Designing a minibinder against a DUF3887 domain-containing protein

The target is a DUF3887 domain-containing protein from a Chitinophagaceae bacterium.

Target sequence: MKKILFVFLLLSATTLFAQTEQKMGEDFLRSVQEKNFALLKPWLGKNAKTMQEKWNQVVENAHRNGFDVKAVKIKFVTAGEQVPNMPMKTIIAVYEYDGKEWDDLVLMITTGKQPKLVEIPLTSYMFKLDEGRRGKNRID

Starting binder: MSEEKENLKNLYEELKKFFIKILEKMYKEMEEFKKKGGDKEEAKILKEIFFKFFYIAMRILFRFKLFLQQ

Folding the sequences together gives this model.
């Protein structure tokens, strides 16, 4: 009985951890789609002002003419390769657009029970599909 | 498993080790610069370079791993 309960708790913790990273990716995408920085509040630490400045640039680019950011969907979120002896790690959110194109966004987060955003790279290509990236990351 | 596929997996592992080694060194140097009271604008530039490389390295490894799974 106790061994079965321990295994169930371990599996549940693993599942919850994966759900946390998934939710962070979903909250980030939704915040951009809705132009609502407050949706990122659970994931913000002491660098919220700097983070908002970078987030503003992503939002501006994502809402450009000819791109429907509200049609973007997350396929999955996965962990980047582990770098030892650092207080941060990466997650990789894989997005698709129109069912045929995909891109990825690497988010840098703290290594803790409650991860926080550390950095949004200004070189994110998710929202620059018009810069010759369209068609290169096809699913078919 | 073909020899070509195994060679590519070995290349992936070597590339990963190389990127991780560089990232650890860059982070350590960045932290030491701040601890020694280094110039704030230079520290900001170092941090931006570090984050860009970290992003690029992880994205390369991810796409390489996807390629290996084909």
């Amino acid at each position: 009985m106790k061994k079965i309960l321990f295994v169930f708790l371990l599996l549940s913790a693993t599942t919850l951890f994966a759900q946390t990273e998934q939710k962070m990716g979903e909250d980030f995408l939704r915040s951009v789609q809705e132009k609502n920085f407050a949706l990122l509040k659970p994931w913000l630490g002491k660098n919220a002002k700097t983070m908002q400045e970078k987030w503003n640039q992503v939002v501006e680019n994502a809402h450009r003419n000819g791109f429907d950011v509200k049609a973007v969907k997350i396929k999955f979120v996965t962990a980047g390769e582990q770098v030892p002896n650092m207080p941060m790690k990466t997650i990789i959110a894989v997005y698709e657009y129109d069912g045929k194109e995909w891109d990825d966004l690497v988010l840098m987060i703290t290594t803790g029970k409650q991860p926080k955003l550390v950095e949004i790279p200004l070189t994110s290509y998710m929202f620059k599909l018009d810069e010759g990236r369209r068609g290169k990351n096809r699913i078919d | 498993m073909s020899e070509e596929k195994e060679n590519l997996k070995n290349l992936y592992e070597e590339l990963k080790k190389f990127f991780i080694k560089i990232l650890e060194k860059m982070y350590k140097e960045m932290e030491e610069f701040k601890k020694k009271g280094g110039d704030k604008e230079e520290a900001k530039i170092l941090k931006e370079i570090f984050f860009k490389f970290f992003y690029i390295a992880m994205r390369i490894l991810f796409r390489f791993k996807l390629f290996l799974q084909q």

Every structure and outcome here is a computed prediction, not an experimental measurement.

What happens if Lys16, on the binder's first helix, changes to Ile? The substitution is predicted to be harmful. Both side chains rest against the target's Glu81, but only lysine forms a salt bridge with it, which suggests that this carboxylate prefers a polar partner. The starting design remains the baseline.

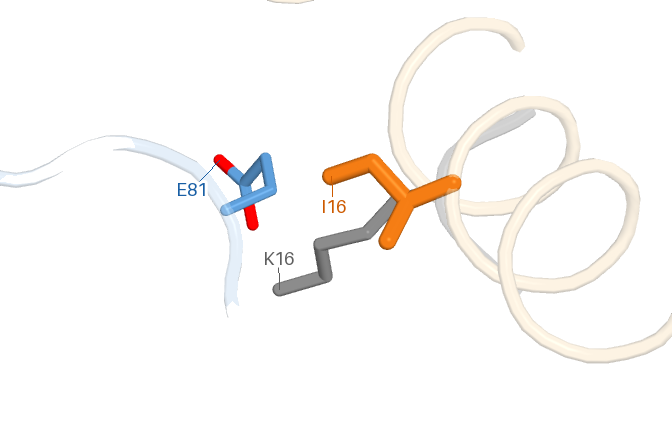
Lys16 to Ile beside target Glu81, with the old side chain gray, the new one orange and target residues blue. These views use one predicted model apiece and draw its polar contacts as dashes; a bond that most other predictions lack is treated as absent in the text.

How about Leu66 to Arg, near the end of the second helix? This one is predicted to be helpful. Leucine only grazes the target's Trp102, whereas arginine lies against Phe76 and forms a salt bridge with Glu101. A long side chain with a charged tip probably suits these mixed surroundings. The mutant becomes the baseline.

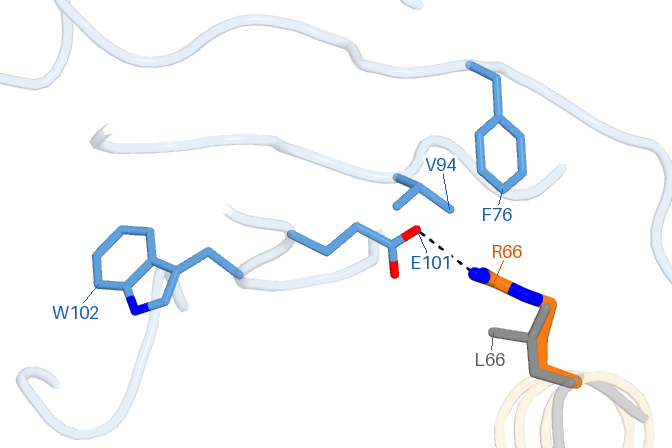
Leu66 to Arg, with target Phe76, Val94, Glu101 and Trp102.

Can the binder take Lys16 to Arg, Glu24 to Asp, Met58 to Val and Phe62 to Glu across its two helices? The combination is predicted to be very harmful. Arg16 keeps the salt bridge, but the binder shifts. Phe62 covers the target's Phe76, Thr78, Ile92, Val94 and Asp104, while glutamate retains only Ile92. A charge on this largely nonpolar patch is a plausible culprit, though the other substitutions may contribute.

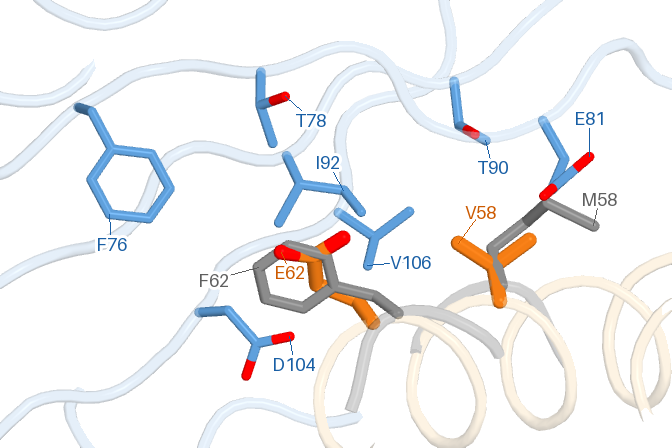
Met58 to Val and Phe62 to Glu, with target Phe76, Thr78, Glu81, Thr90, Ile92, Asp104 and Val106.

What does Glu24 to Asp, on the first helix, do alone? It too is predicted to be harmful. Glutamate packs against Pro84 in a target loop, and aspartate, one carbon shorter, hardly reaches it. Since the charge is unchanged, length seems to matter.

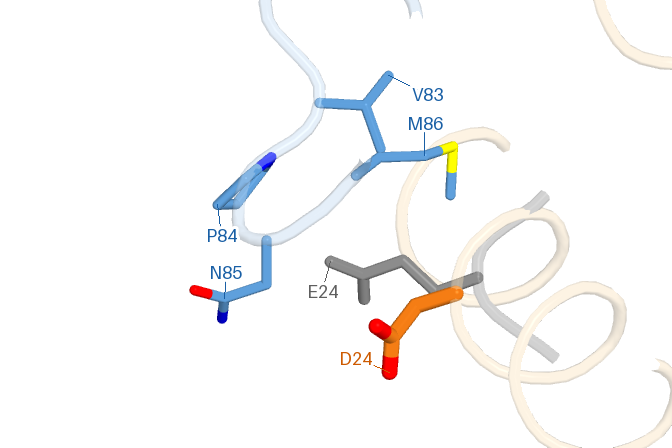
Glu24 to Asp, with target Val83, Pro84, Asn85 and Met86.

Suppose we move a hydroxyl between helices, with Tyr27 to Phe and Phe62 to Tyr? The prediction is that this is very harmful. Phe27 keeps the target's Met86 and Pro87 and adds Met88, but Tyr62 loses Phe76 and Thr78. The hydroxyl may fit that patch poorly, although neither substitution is tested alone.

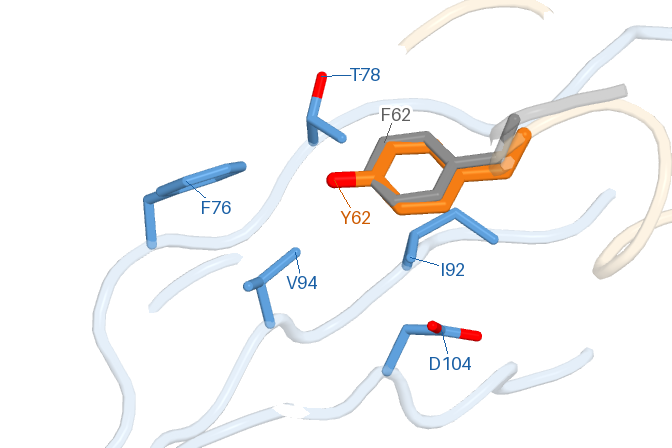
Phe62 to Tyr, with target Phe76, Thr78, Ile92, Val94 and Asp104.

What of Lys16 to Glu and Glu24 to Asp on the first helix, with Phe54 to Glu and Phe62 to His on the second? Together they are predicted to be severely harmful. No reliable binding arrangement emerges, so there are no new contacts to read. Possibly Glu16 repels the target's Glu81, while polar replacements for the phenylalanines sacrifice hydrophobic packing.

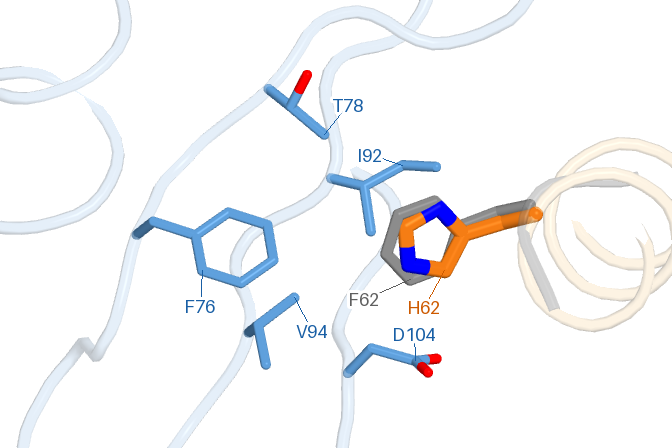
Phe62 to His, superimposed on the baseline's pose, with target Phe76, Thr78, Ile92, Val94 and Asp104.

And if Glu24 changes to Gln and Phe54 to Tyr, one on each helix? The pair is predicted to be helpful. Where glutamate simply packs, Gln24 hydrogen bonds to the backbone of the target's Pro84. Tyr54 keeps most of phenylalanine's packing, on Val83, Met88, Thr90 and Met108, and adds a hydrogen bond to the Met88 backbone. Either bond could explain the gain, and both substitutions enter the baseline.

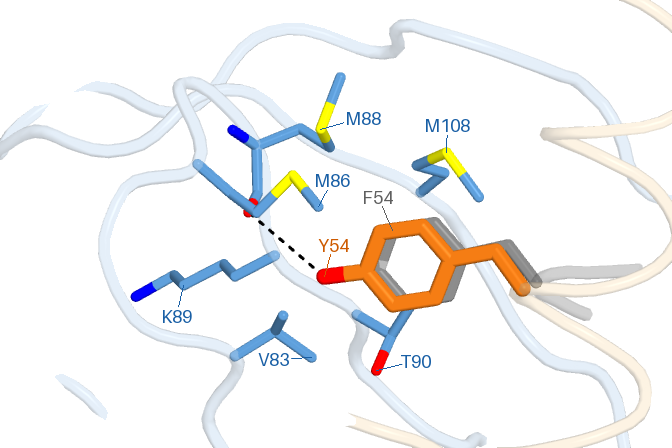
Phe54 to Tyr, with target Val83, Met86, Met88, Lys89, Thr90 and Met108.

How does the second helix respond to Arg59 to Lys and Phe62 to Leu? This mutant is predicted to be harmless, with no real gain, so the baseline stays. Lys59 keeps the salt bridge to the target's Asp103 and trades the one to Asp104 for a backbone hydrogen bond. Leu62 packs only against Ile92, suggesting that staying nonpolar matters more here than covering the whole patch.

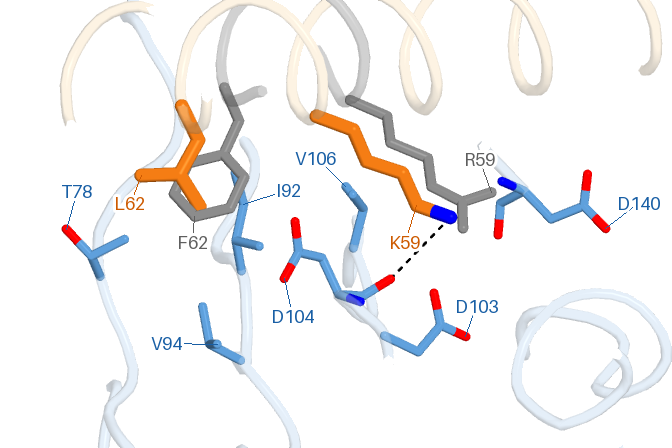
Arg59 to Lys and Phe62 to Leu, with target Thr78, Ile92, Val94, Asp103, Asp104 and Val106.

Does Lys65 to Arg, further along that helix, make a difference? It is predicted to be neutral and is not kept. Both residues form a salt bridge with the target's Glu81, and arginine's extra hydrogen bond to the Ala79 backbone brings no evident benefit.

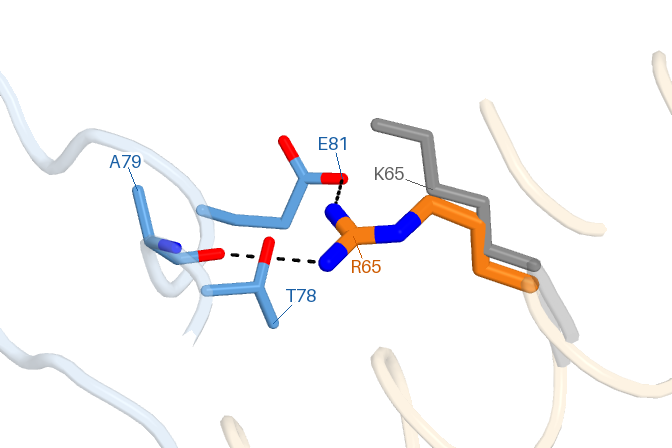
Lys65 to Arg, with target Thr78, Ala79 and Glu81.

What if Lys47 to Arg, Tyr55 to Ala, Ile56 to Asp and Phe62 to Leu arrive together on the second helix? The set is predicted to be helpful and becomes the baseline. Lys47 has no stable contact, but arginine forms a salt bridge with the target's Glu119 and a hydrogen bond to the Val118 backbone. Ala55 keeps Val106 and Pro121 while losing Leu122, and Leu62 retains Thr78 and Ile92. Asp56 sits near the like charge of Asp130, which should not help. Arg47 is a tempting explanation, but no mutant isolates it.

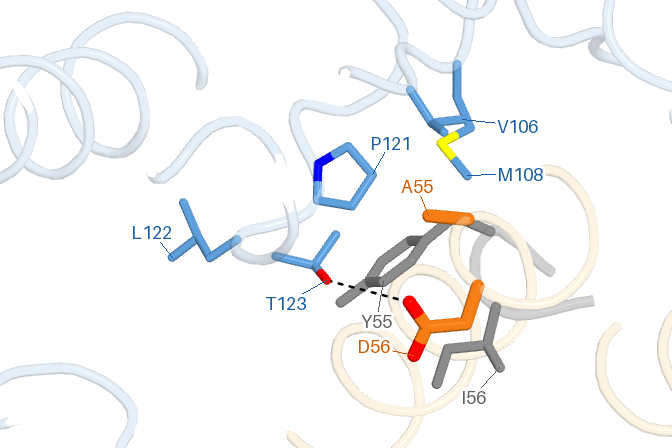
Tyr55 to Ala and Ile56 to Asp, with target Val106, Met108, Pro121, Leu122 and Thr123.

Now what about Leu23 to Tyr on the first helix, with Lys52 to Arg, Tyr54 to Phe and Asp56 to Asn on the second? The result is predicted to be very harmful. Yet Arg52 gains a salt bridge with the target's Asp130, Asn56 removes the like charge, and Tyr23 still touches Val83. Phe54 does lose Met86 and Met88, but phenylalanine serves in earlier baselines, so the contacts do not fully explain the drop.

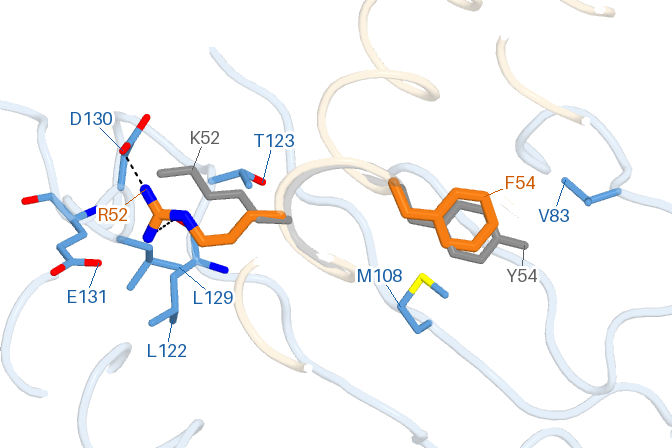
Tyr54 to Phe and Lys52 to Arg, with target Val83, Met108, Leu122, Thr123 and Asp130.

Where do Lys16 to His and Ile20 to Leu, a turn apart on the first helix, leave us? They are predicted to be harmless, and the baseline stands. Lys16 by now only packs against the target's Glu81, and histidine adds a hydrogen bond, consistent with a preference for polar partners. Leu20 covers Val83 and Pro84 as isoleucine does.

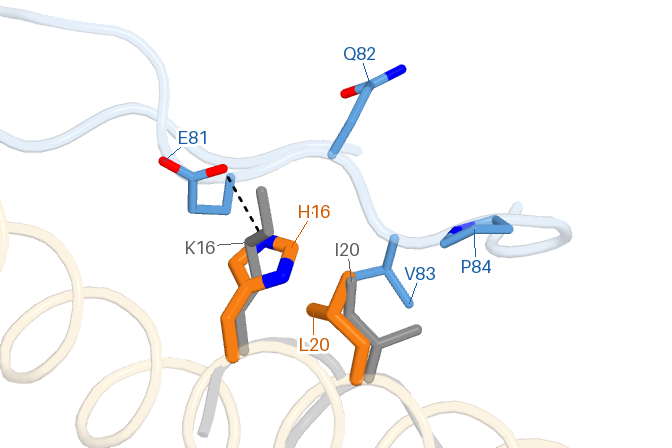
Ile20 to Leu and Lys16 to His, with target Glu81, Gln82, Val83 and Pro84.

What comes of Ile20 to Trp on the first helix, paired with Lys65 to Arg on the second? Again the mutant is predicted to be neutral and is set aside. Tryptophan meets the same target residues, Val83 and Pro84, and Arg65 preserves the Glu81 salt bridge. Position 20 apparently has room for bulk without rewarding it.

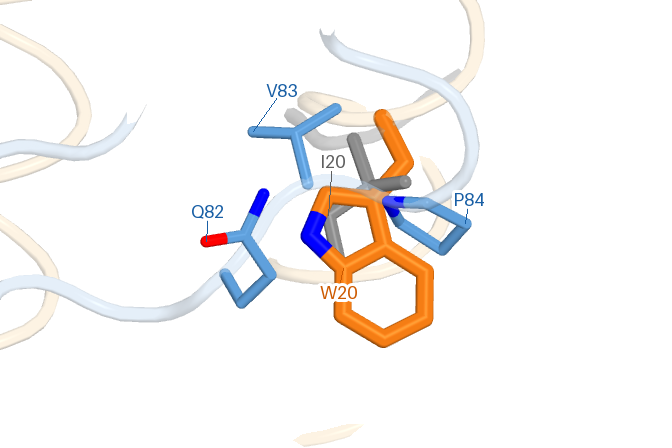
Ile20 to Trp, with target Gln82, Val83 and Pro84.

How does Tyr54 to Thr, midway along the second helix, fare? The substitution is predicted to be harmful. Tyrosine spans the target's Val83, Met86, Met88, Thr90 and Met108, while threonine reaches only Met108. Both carry a hydroxyl, so the loss probably reflects the ring's size and reach.

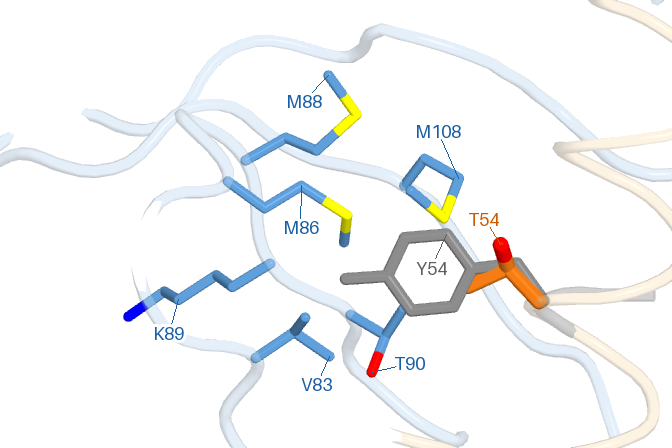
Tyr54 to Thr, with target Val83, Met86, Met88, Thr90 and Met108.

What does Arg59 to Lys do by itself on that helix? The prediction is that it is harmless, leaving the baseline unchanged. Arginine here packs against the target's Asp104. Lysine does too, adding Val106 and backbone hydrogen bonds to Asp104 and Thr123, yet the two seem interchangeable.

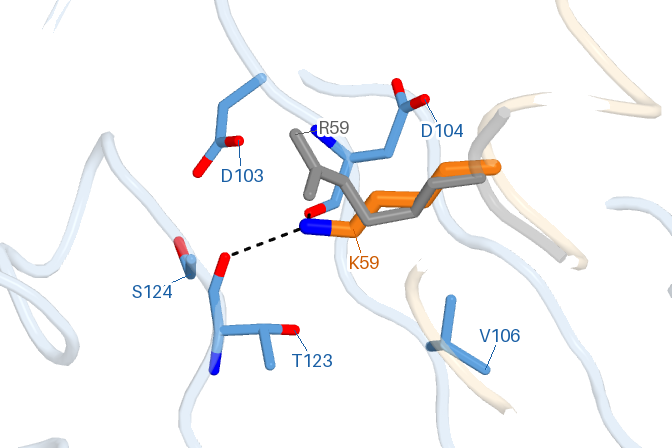
Arg59 to Lys, with target Asp103, Asp104, Val106, Thr123 and Ser124.

What follows from Tyr12 to His and Lys16 to His on the first helix, with Phe51 to Asn and Ala55 to Trp on the second? This mutant is predicted to be severely harmful, and it cannot be placed on the target with confidence. In the baseline, Tyr12 hydrogen bonds to the target's Glu81, and Phe51 packs against Met88, Met108, Val118 and Glu119. Losing that ring or crowding position 55 could be responsible, while His16, tolerated earlier, is a less likely cause.

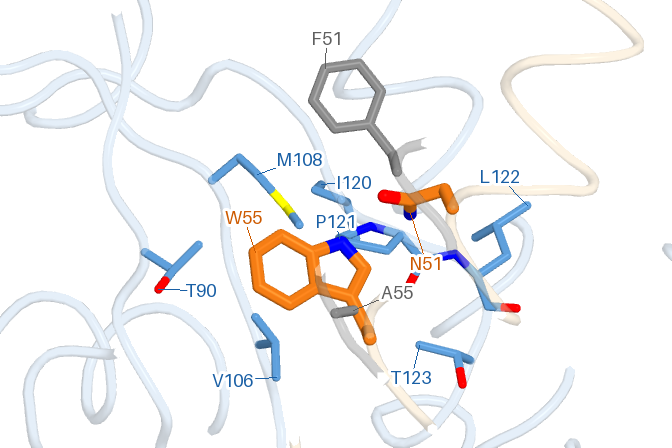
Ala55 to Trp and Phe51 to Asn, superimposed on the baseline's pose, with target Thr90, Val106, Met108, Pro121 and Leu122.

The best design overall carries Glu24 to Gln, Lys47 to Arg, Phe54 to Tyr, Tyr55 to Ala, Ile56 to Asp, Phe62 to Leu and Leu66 to Arg. It is predicted to bind far better than the starting design, with a confidently modelled interface.

Final binder: MSEEKENLKNLYEELKKFFIKILQKMYKEMEEFKKKGGDKEEAKILREIFFKFYADAMRILLRFKRFLQQ

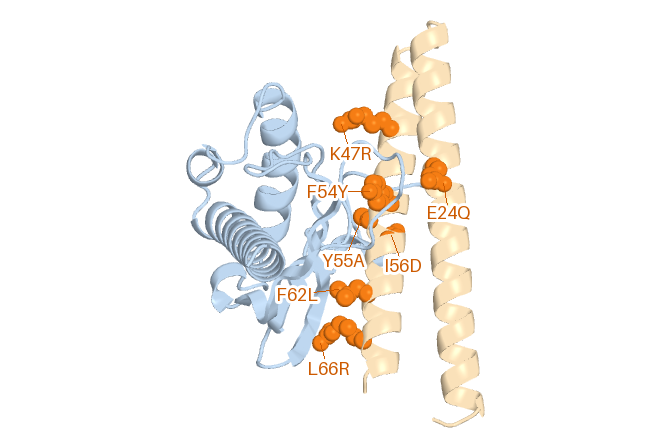
The whole final complex, with the target pale blue, the binder pale orange and side chains that differ from the start as orange spheres.

What, then, does this target want? The predictions favor a hydrophobic center, with aromatic rings at binder positions 51 and 54 against the target's Met88 and Met108, and Phe or Leu at 62 over Ile92. Binder residues 20, 23 and 27 cover the target loop from Val83 to Met88, and Gln24 reaches its backbone.

Around that center, the predictions favor partners for the target's acids: Arg66 for Glu101, probably Arg47 for Glu119, Lys or Arg at 59 near Asp104, and Tyr12, a polar residue at 16 and a positive one at 65 for Glu81. They argue against Ile at 16, Asp at 24 and a small residue at 54. Less certainly, because these appear only in combinations, they disfavor a negative charge at 16 or 54, polar groups at 51 or 62, and Trp at 55.